# Binding a Sigma-70 Region 2 Domain Protein

How can a binder cover hydrophobic side chains that lie among lysines and arginines? These basic residues offer both charged tips for salt bridges and long carbon stems for packing. That was the problem posed by a mostly helical site on the target, an RNA polymerase sigma-70 region 2 domain-containing protein from Mucilaginibacter.

Target sequence: MASILLSNDNLLKAIRAKSRVGAEALYDQYAKVLSLAIFRIVRDRELTDTLLEETFHQIWDDAVQYNEHETPLLAWMLGIAKNLALQQTTVIKTETTESVILEFKLA

Starting minibinder, 70 residues: QSKLEKFYEQMPEYRKKMEKMSPDEQVEFIIAKMGLSPSNAEKLLERVDPGGFENLLRIAFEILGLPFPQ

Predicted complex (target, then binder):
């Protein structure tokens, strides 16, 4: 399948217009970099794939509100990916990890 | 003046800011301030081990083929 490469301006326009080309270009251009950023935080391939999907949904939904004059496009997308990934590691996993560590130390 | 020359000029201030950031915040800061493409940001993320922002900066300049400022 041929890659779809759009400039930042054309990509943003296509995403805001909710076009299929915009969705395909977004994935083709950003999936790997966003996946790497998420995996560095959660260290779990299955969770990374789930969070990547959530990241694209949020980018898609929030694109009309993105201000290209305040933040570079890639940095904005990475912020979304990081926030979603950190939510998974700080709230849900803390009690489970603490319980396991405590039992190991007492054994 | 180019965007790159402005970045070199602000390097001492950026270094002070990055000293107070987490490793993930440092990577995002470098990507944003140096304007890395998605492809170049991938290269940075694949090569970076935890080791401090100076190593991150050195790798980022290497990826761009630019001289690293002293």
């Amino acid at each position: 399948m041929a890659s779809i490469l759009l400039s930042n301006d054309n990509l943003l326009k296509a995403i805001r217009a909710k076009s299929r080309v915009g969705a395909e270009a977004l994935y083709d251009q950003y999936a790997k970099v966003l996946s790497l950023a998420i995996f560095r935080i959660v260290r779990d391939r299955e969770l990374t794939d789930t969070l990547l999907e959530e990241t694209f949904h949020q980018i898609w939904d929030d694109a009309v509100q993105y201000n290209e004059h305040e933040t570079p496009l890639l940095a904005w997308m990475l912020g979304i990916a990081k926030n979603l990934a950190l939510q998974q590691t700080t709230v849900i996993k803390t009690e489970t990890t603490e319980s396991v560590i405590l039992e190991f130390k007492l054994a | 003046q180019s965007k790159l020359e402005k970045f070199y000029e602000q390097m001492p201030e950026y270094r002070k800011k990055m000293e107070k950031m987490s490793p993930d915040e440092q990577v995002e800061f470098i990507i944003a301030k140096m304007g890395l493409s998605p492809s170049n940001a991938e290269k940075l993320l694949e090569r970076v081990d935890p080791g401090g922002f100076e190593n991150l900066l050195r790798i980022a300049f290497e990826i761009l083929g630019l001289p690293f400022p002293q």

All structures, and every gain, loss or tie described here, were computed rather than measured.

In the starting design, the first lead, binder helix 2 met target Ile41, Leu74, Leu78 and Lys82, while binder helix 3 met target Tyr30, Lys32, Val33, Leu36 and Arg40. Mutations always refer to the binder, and each design was built on the current lead.

## The contact faces of helices 2 and 3

Relative to the starting design, Pro38Ala + Leu45Ala greatly weakened the predicted association. In helix 3, Pro38 had rested against target Tyr30, and Leu45 against target Leu36 and Arg40, with a backbone hydrogen bond to the latter. The variant could not be placed reliably, perhaps because alanine offered too little nonpolar surface.

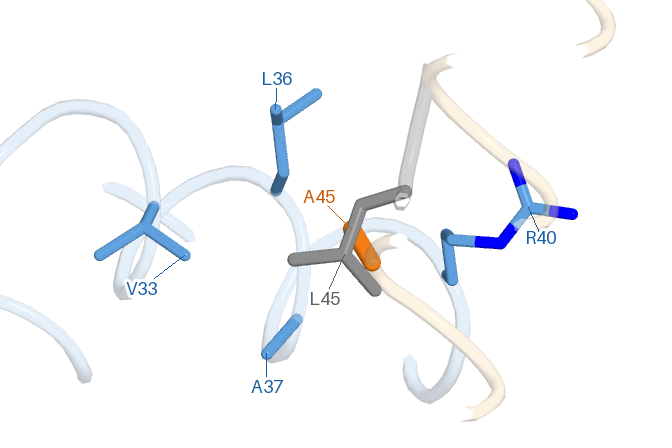
Leu45Ala near target Val33, Leu36, Ala37 and Arg40, with the old side chain gray, the new one orange and target residues blue. Throughout, dashed lines are the polar contacts of just the one model drawn; the text counts only contacts that most of the models share.

The modelled grip of Asp24Glu + Ala32Leu, both in helix 2, was looser than before. Position 24 kept its contact with target Ile41. Binder Ala32 had grazed target Pro72 and Ala75, whereas leucine pressed against Pro72. These contacts did not explain the loss.

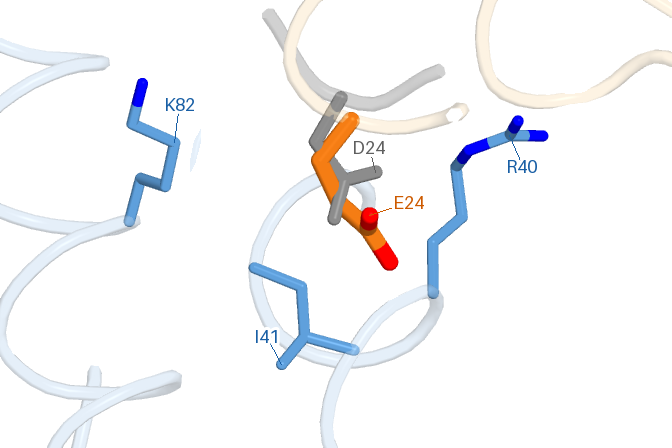
Asp24Glu beside target Arg40, Ile41 and Lys82.

The affinity of Asp24Met + Ala41Phe was estimated to be far below that of the current lead. Binder Asp24 had lain against target Ile41, and binder Ala41, in helix 3, had just reached target Val33 and Leu74. No dependable complex emerged, possibly because the aromatic ring lacked room.

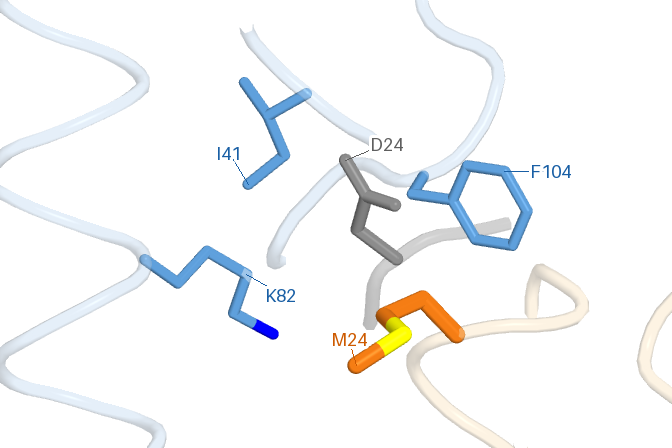
Asp24Met with target Ile41, Lys82 and Phe104.

For Ala32Leu + Leu36Asp, predicted binding deteriorated sharply. Binder Ala32 had skimmed target Pro72 and Ala75, and the binder's loop residue Leu36 had brushed target Leu74. The variant's placement was uncertain. A carboxylate may have been costly in those nonpolar surroundings, although its effect was not isolated.

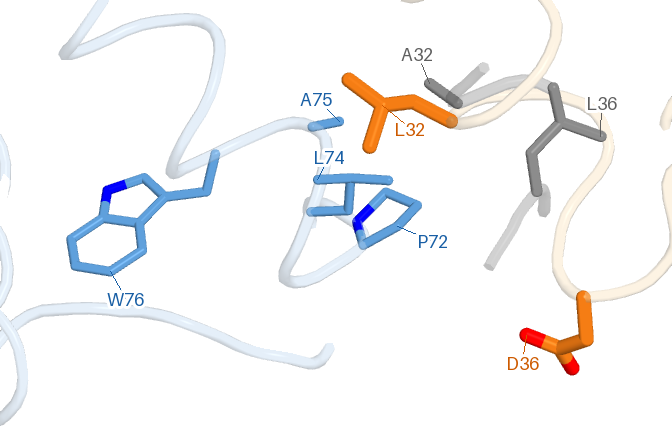
Ala32Leu + Leu36Asp laid onto the earlier pose, near target Pro72, Leu74, Ala75 and Trp76.

In Ile31Gln + Val48Leu, the computed interaction was greatly weakened. Ile31 in helix 2 had nestled against target Leu74 and Leu78, while the binder's loop residue Val48 had no lasting contact. No convincing bound arrangement remained, plausibly because a polar amide suited the two leucines poorly.

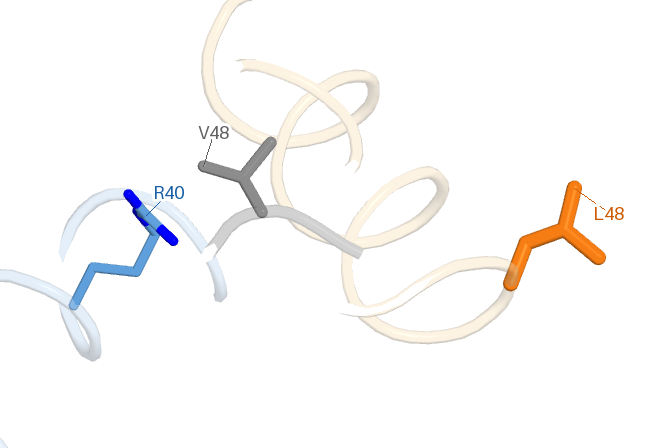
Val48Leu superimposed on the earlier pose, beside target Arg40.

After Ala41Met alone, the expected affinity was much lower. A long side chain replaced the methyl group near target Val33 and Leu74, and the binder no longer docked reliably. Together with the phenylalanine design, this suggested that position 41 needed to stay small.

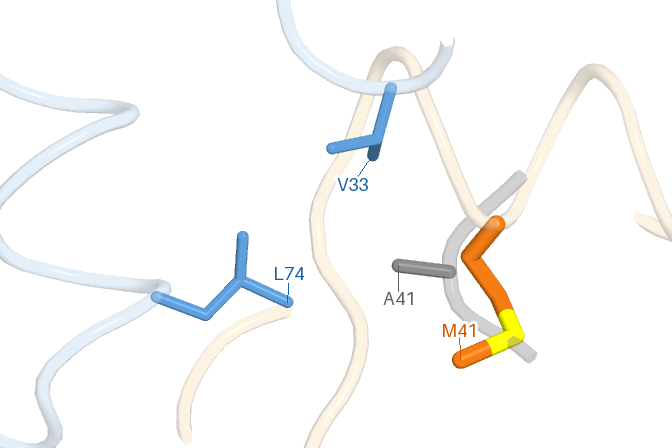
Ala41Met laid onto the earlier pose, with target Val33 and Leu74.

Relative to the current lead, Pro38Ile severely weakened the modelled association. Proline had contacted target Tyr30, whereas isoleucine gave no trustworthy complex. Hydrophobicity alone was apparently insufficient, and a branched side chain may have fitted poorly here. The starting design remained the lead.

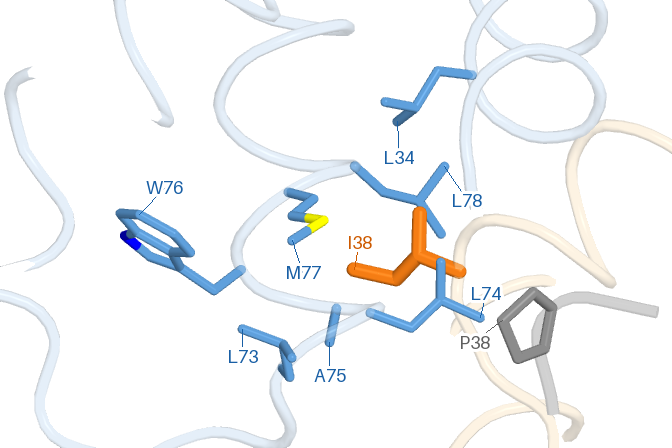
Pro38Ile superimposed on the earlier pose, with target residues including Leu34, Leu74 and Leu78.

## Around target Lys82 and Lys32

The predicted grip of Glu25Asp + Gly35Glu was tighter than before. Glu25 in helix 2 had only grazed target Lys82, but the shorter aspartate formed a salt bridge with it, while binder Glu28 stopped packing against that lysine. The new loop glutamate lightly touched target Pro72. Better charge pairing may have helped, though neither mutation was tested alone. Both were carried forward.

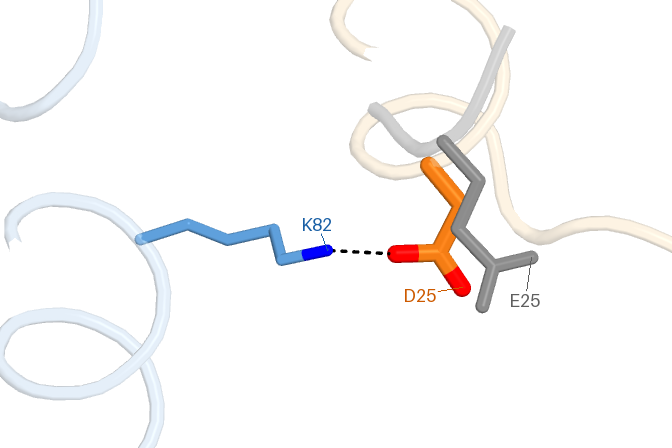
Glu25Asp beside target Lys82.

The affinity of Lys3Ala + Glu42Tyr was estimated to be far lower than the new lead's. Glu42 in helix 3 had lain across target Lys32, Val33 and Leu36, forming a salt bridge with the lysine. Binder Lys3, in helix 1, had no persistent target contact. Without a reliable complex, the cause stayed unclear.

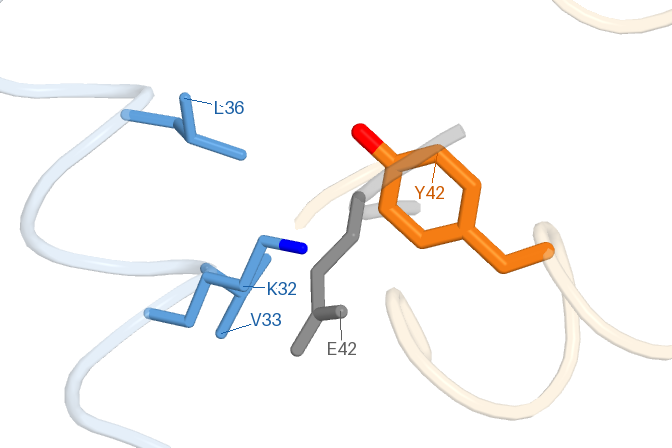
Glu42Tyr laid onto the earlier pose, near target Lys32, Val33 and Leu36.

For Glu42Tyr + Leu56Ala, predicted binding improved, and both mutations entered the lead. Tyrosine covered target Lys32, Val33 and Leu36 without the salt bridge, its ring plausibly suiting their aliphatic surfaces. Binder Asp24 lost its packing with target Ile41, and binder Glu46 lost its salt bridge to target Lys32 and its packing with target Leu36. Position 56, in helix 4, made no regular contact before or after. The same tyrosine thus appeared in opposite outcomes, so the accompanying mutations mattered in ways the contacts did not reveal.

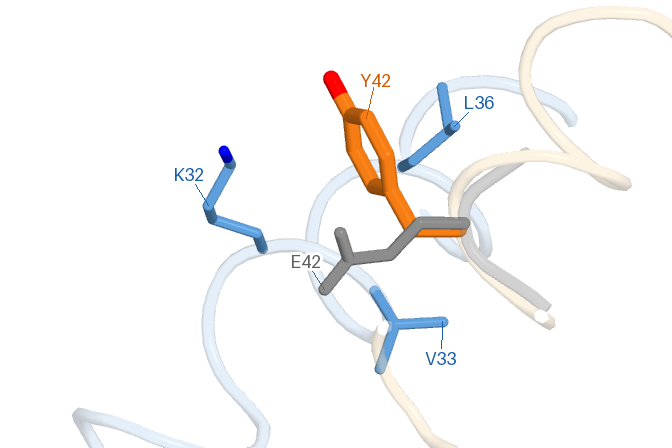
Glu42Tyr with target Lys32, Val33 and Leu36.

## Along helix 2 and the neighboring contacts

In Asp24Glu + Pro38Ser, the computed interaction was roughly preserved, and the lead stayed unchanged. Binder Asp24 had by now formed a salt bridge with target Arg40; glutamate instead leaned on target Ile41 and Lys82. Serine kept the contact with target Tyr30 and hydrogen-bonded to the backbone of target Gln29. Proline was therefore replaceable in this setting, perhaps because serine offered a hydroxyl that alanine and isoleucine lacked.

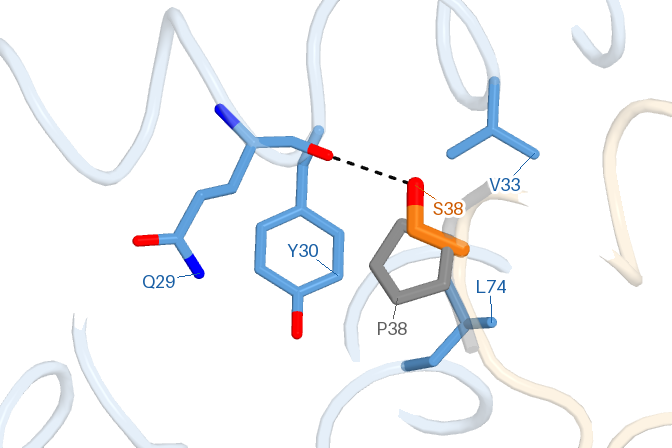
Pro38Ser with target Gln29, Tyr30, Val33 and Leu74.

The modelled grip of Ala32Phe + Glu46Ile was looser than the current lead's. Both mutations turned glancing contacts into packing, phenylalanine with target Pro72 and Ala75, and isoleucine, in helix 3, with target Leu36. However, binder Leu45 lost contact with target Ala37, suggesting that the new packing disturbed the existing fit.

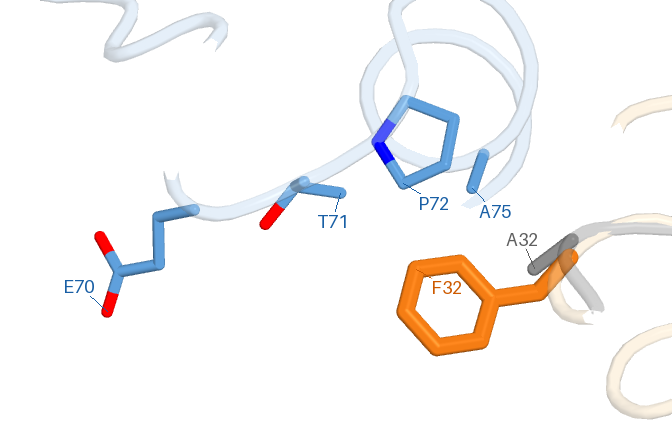
Ala32Phe near target Glu70, Thr71, Pro72 and Ala75.

The affinity of Asp24Ile was estimated to be higher than that of the current lead. The salt bridge to target Arg40 gave way to packing against target Ile41 and Lys82. A branched hydrocarbon probably matched the isoleucine and the lysine's stem better than either acid did. Methionine had been tried only alongside Ala41Phe, so it offered no clean comparison. Ile24 was retained.

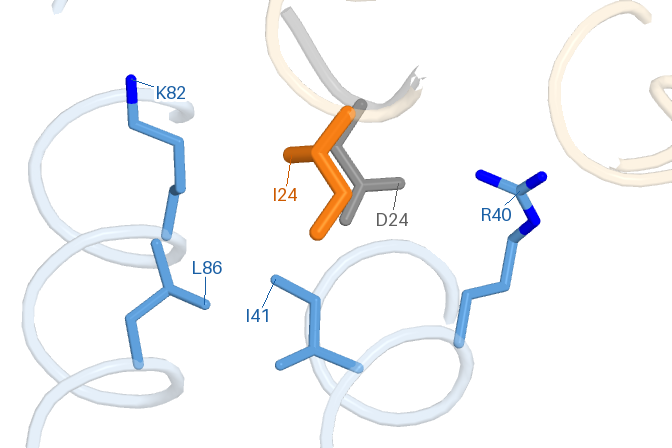
Asp24Ile among target Arg40, Ile41, Lys82 and Leu86.

For Glu28Gln + Pro50Asp, binding was predicted to improve, and both were kept. Glu28 in helix 2 had made a salt bridge with target Lys82 and a hydrogen bond to the backbone of target Gly79. Glutamine instead settled against target Leu78 and Lys82, where a neutral amide may have been easier to bury. Loop position 50 had no stable target contact in either form, but an indirect contribution remained possible.

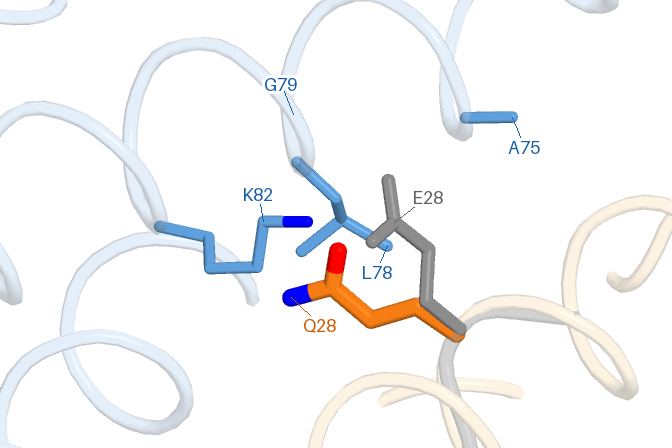
Glu28Gln with target Ala75, Leu78, Gly79 and Lys82.

## Around target Arg40 and Ile41

In Val48Ile, the modelled interaction was essentially preserved. This loop valine had made a backbone hydrogen bond to target Arg40, whereas isoleucine packed against that residue. The exchange appeared about even and was not adopted.

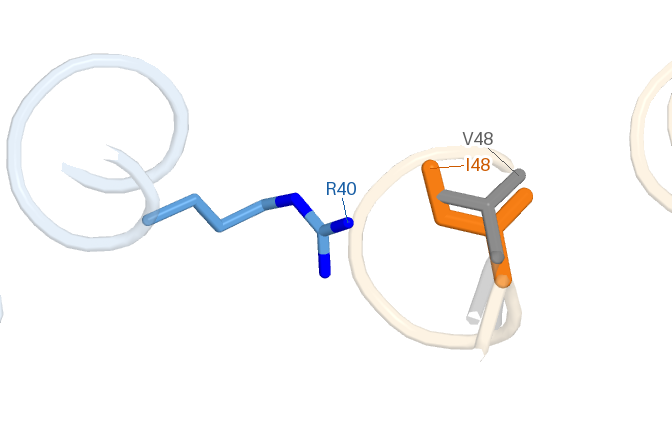
Val48Ile beside target Arg40.

After Ile24Asp + Ile63Ala, the expected affinity was lower. Binder Ile24 had covered target Ile41 and Lys82, but aspartate scarcely reached the lysine. Binder Gln28 traded its packing with target Leu78 and Lys82 for a hydrogen bond to the backbone of target Ala75, and binder Glu35 lost its packing with target Pro72. Position 63, in helix 4, had no consistent target contact either way.

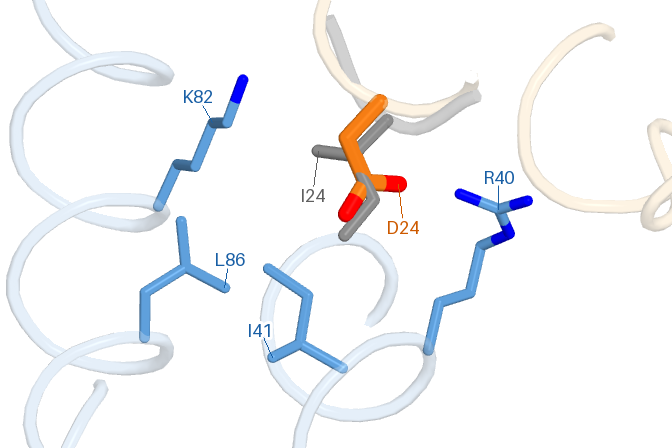
Ile24Asp among target Arg40, Ile41, Lys82 and Leu86.

Relative to the current lead, Ser22Asn + Ile24Asp weakened the predicted association. Neither residue at loop position 22 engaged the target steadily, and aspartate replaced isoleucine's packing with faint contacts to target Arg40, Ile41 and Lys82. Neither design restoring aspartate was kept, and both were consistent with a preference for isoleucine.

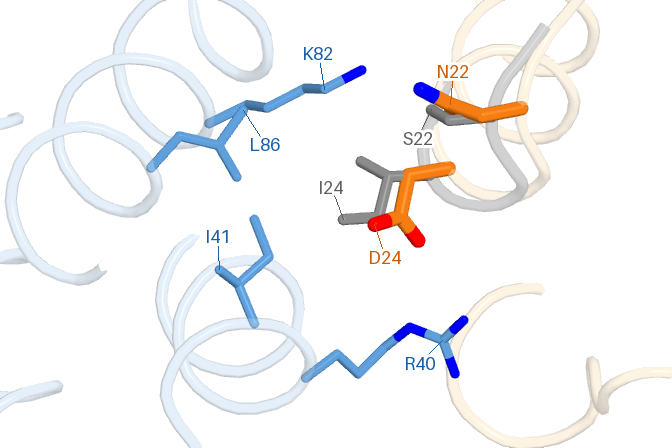
Ser22Asn + Ile24Asp with target Arg40, Ile41, Lys82 and Leu86.

## The interface as a whole

The best design carried Asp24Ile + Glu25Asp + Glu28Gln + Gly35Glu + Glu42Tyr + Pro50Asp + Leu56Ala. It was predicted to bind far better than the starting design, with a confidently modelled interface.

Final sequence: QSKLEKFYEQMPEYRKKMEKMSPIDQVQFIIAKMELSPSNAYKLLERVDDGGFENALRIAFEILGLPFPQ

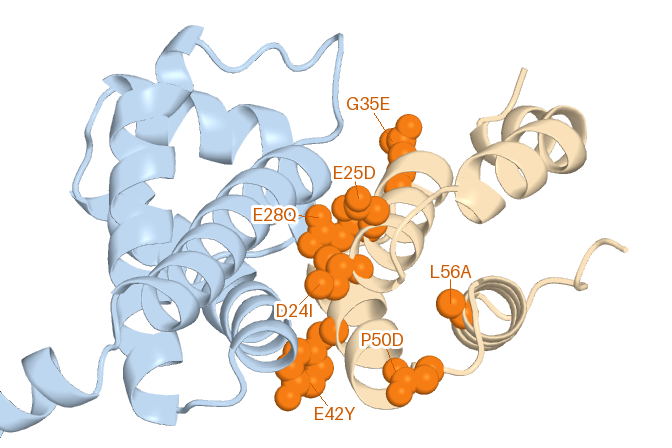
The final complex, with the target pale blue, the binder pale orange and side chains that differ from the start as orange spheres.

Overall, the predictions favored close packing with selective charge pairing. On binder helix 2, this meant nonpolar Ile24 against target Ile41 and Lys82, acidic Asp25 paired with that lysine, neutral Gln28 against target Leu78 and Lys82, and hydrophobic Ile31 against target Leu74 and Leu78. On helix 3, it meant proline, or possibly serine, at position 38 beside target Tyr30, aromatic Tyr42 across target Lys32, Val33 and Leu36, and aliphatic Leu45 against target Leu36, Ala37 and Arg40. In the binder's loops, Glu35 rested on target Pro72, and Val48 made a backbone hydrogen bond to target Arg40. Of the retained mutations, only Asp24Ile was tested alone.

The predictions disfavored bulk at binder position 41 and isoleucine at 38. Less directly, paired mutations argued against large residues at 32, a charge at 36, a polar side chain at 31, and trimming 38 and 45 to alanine.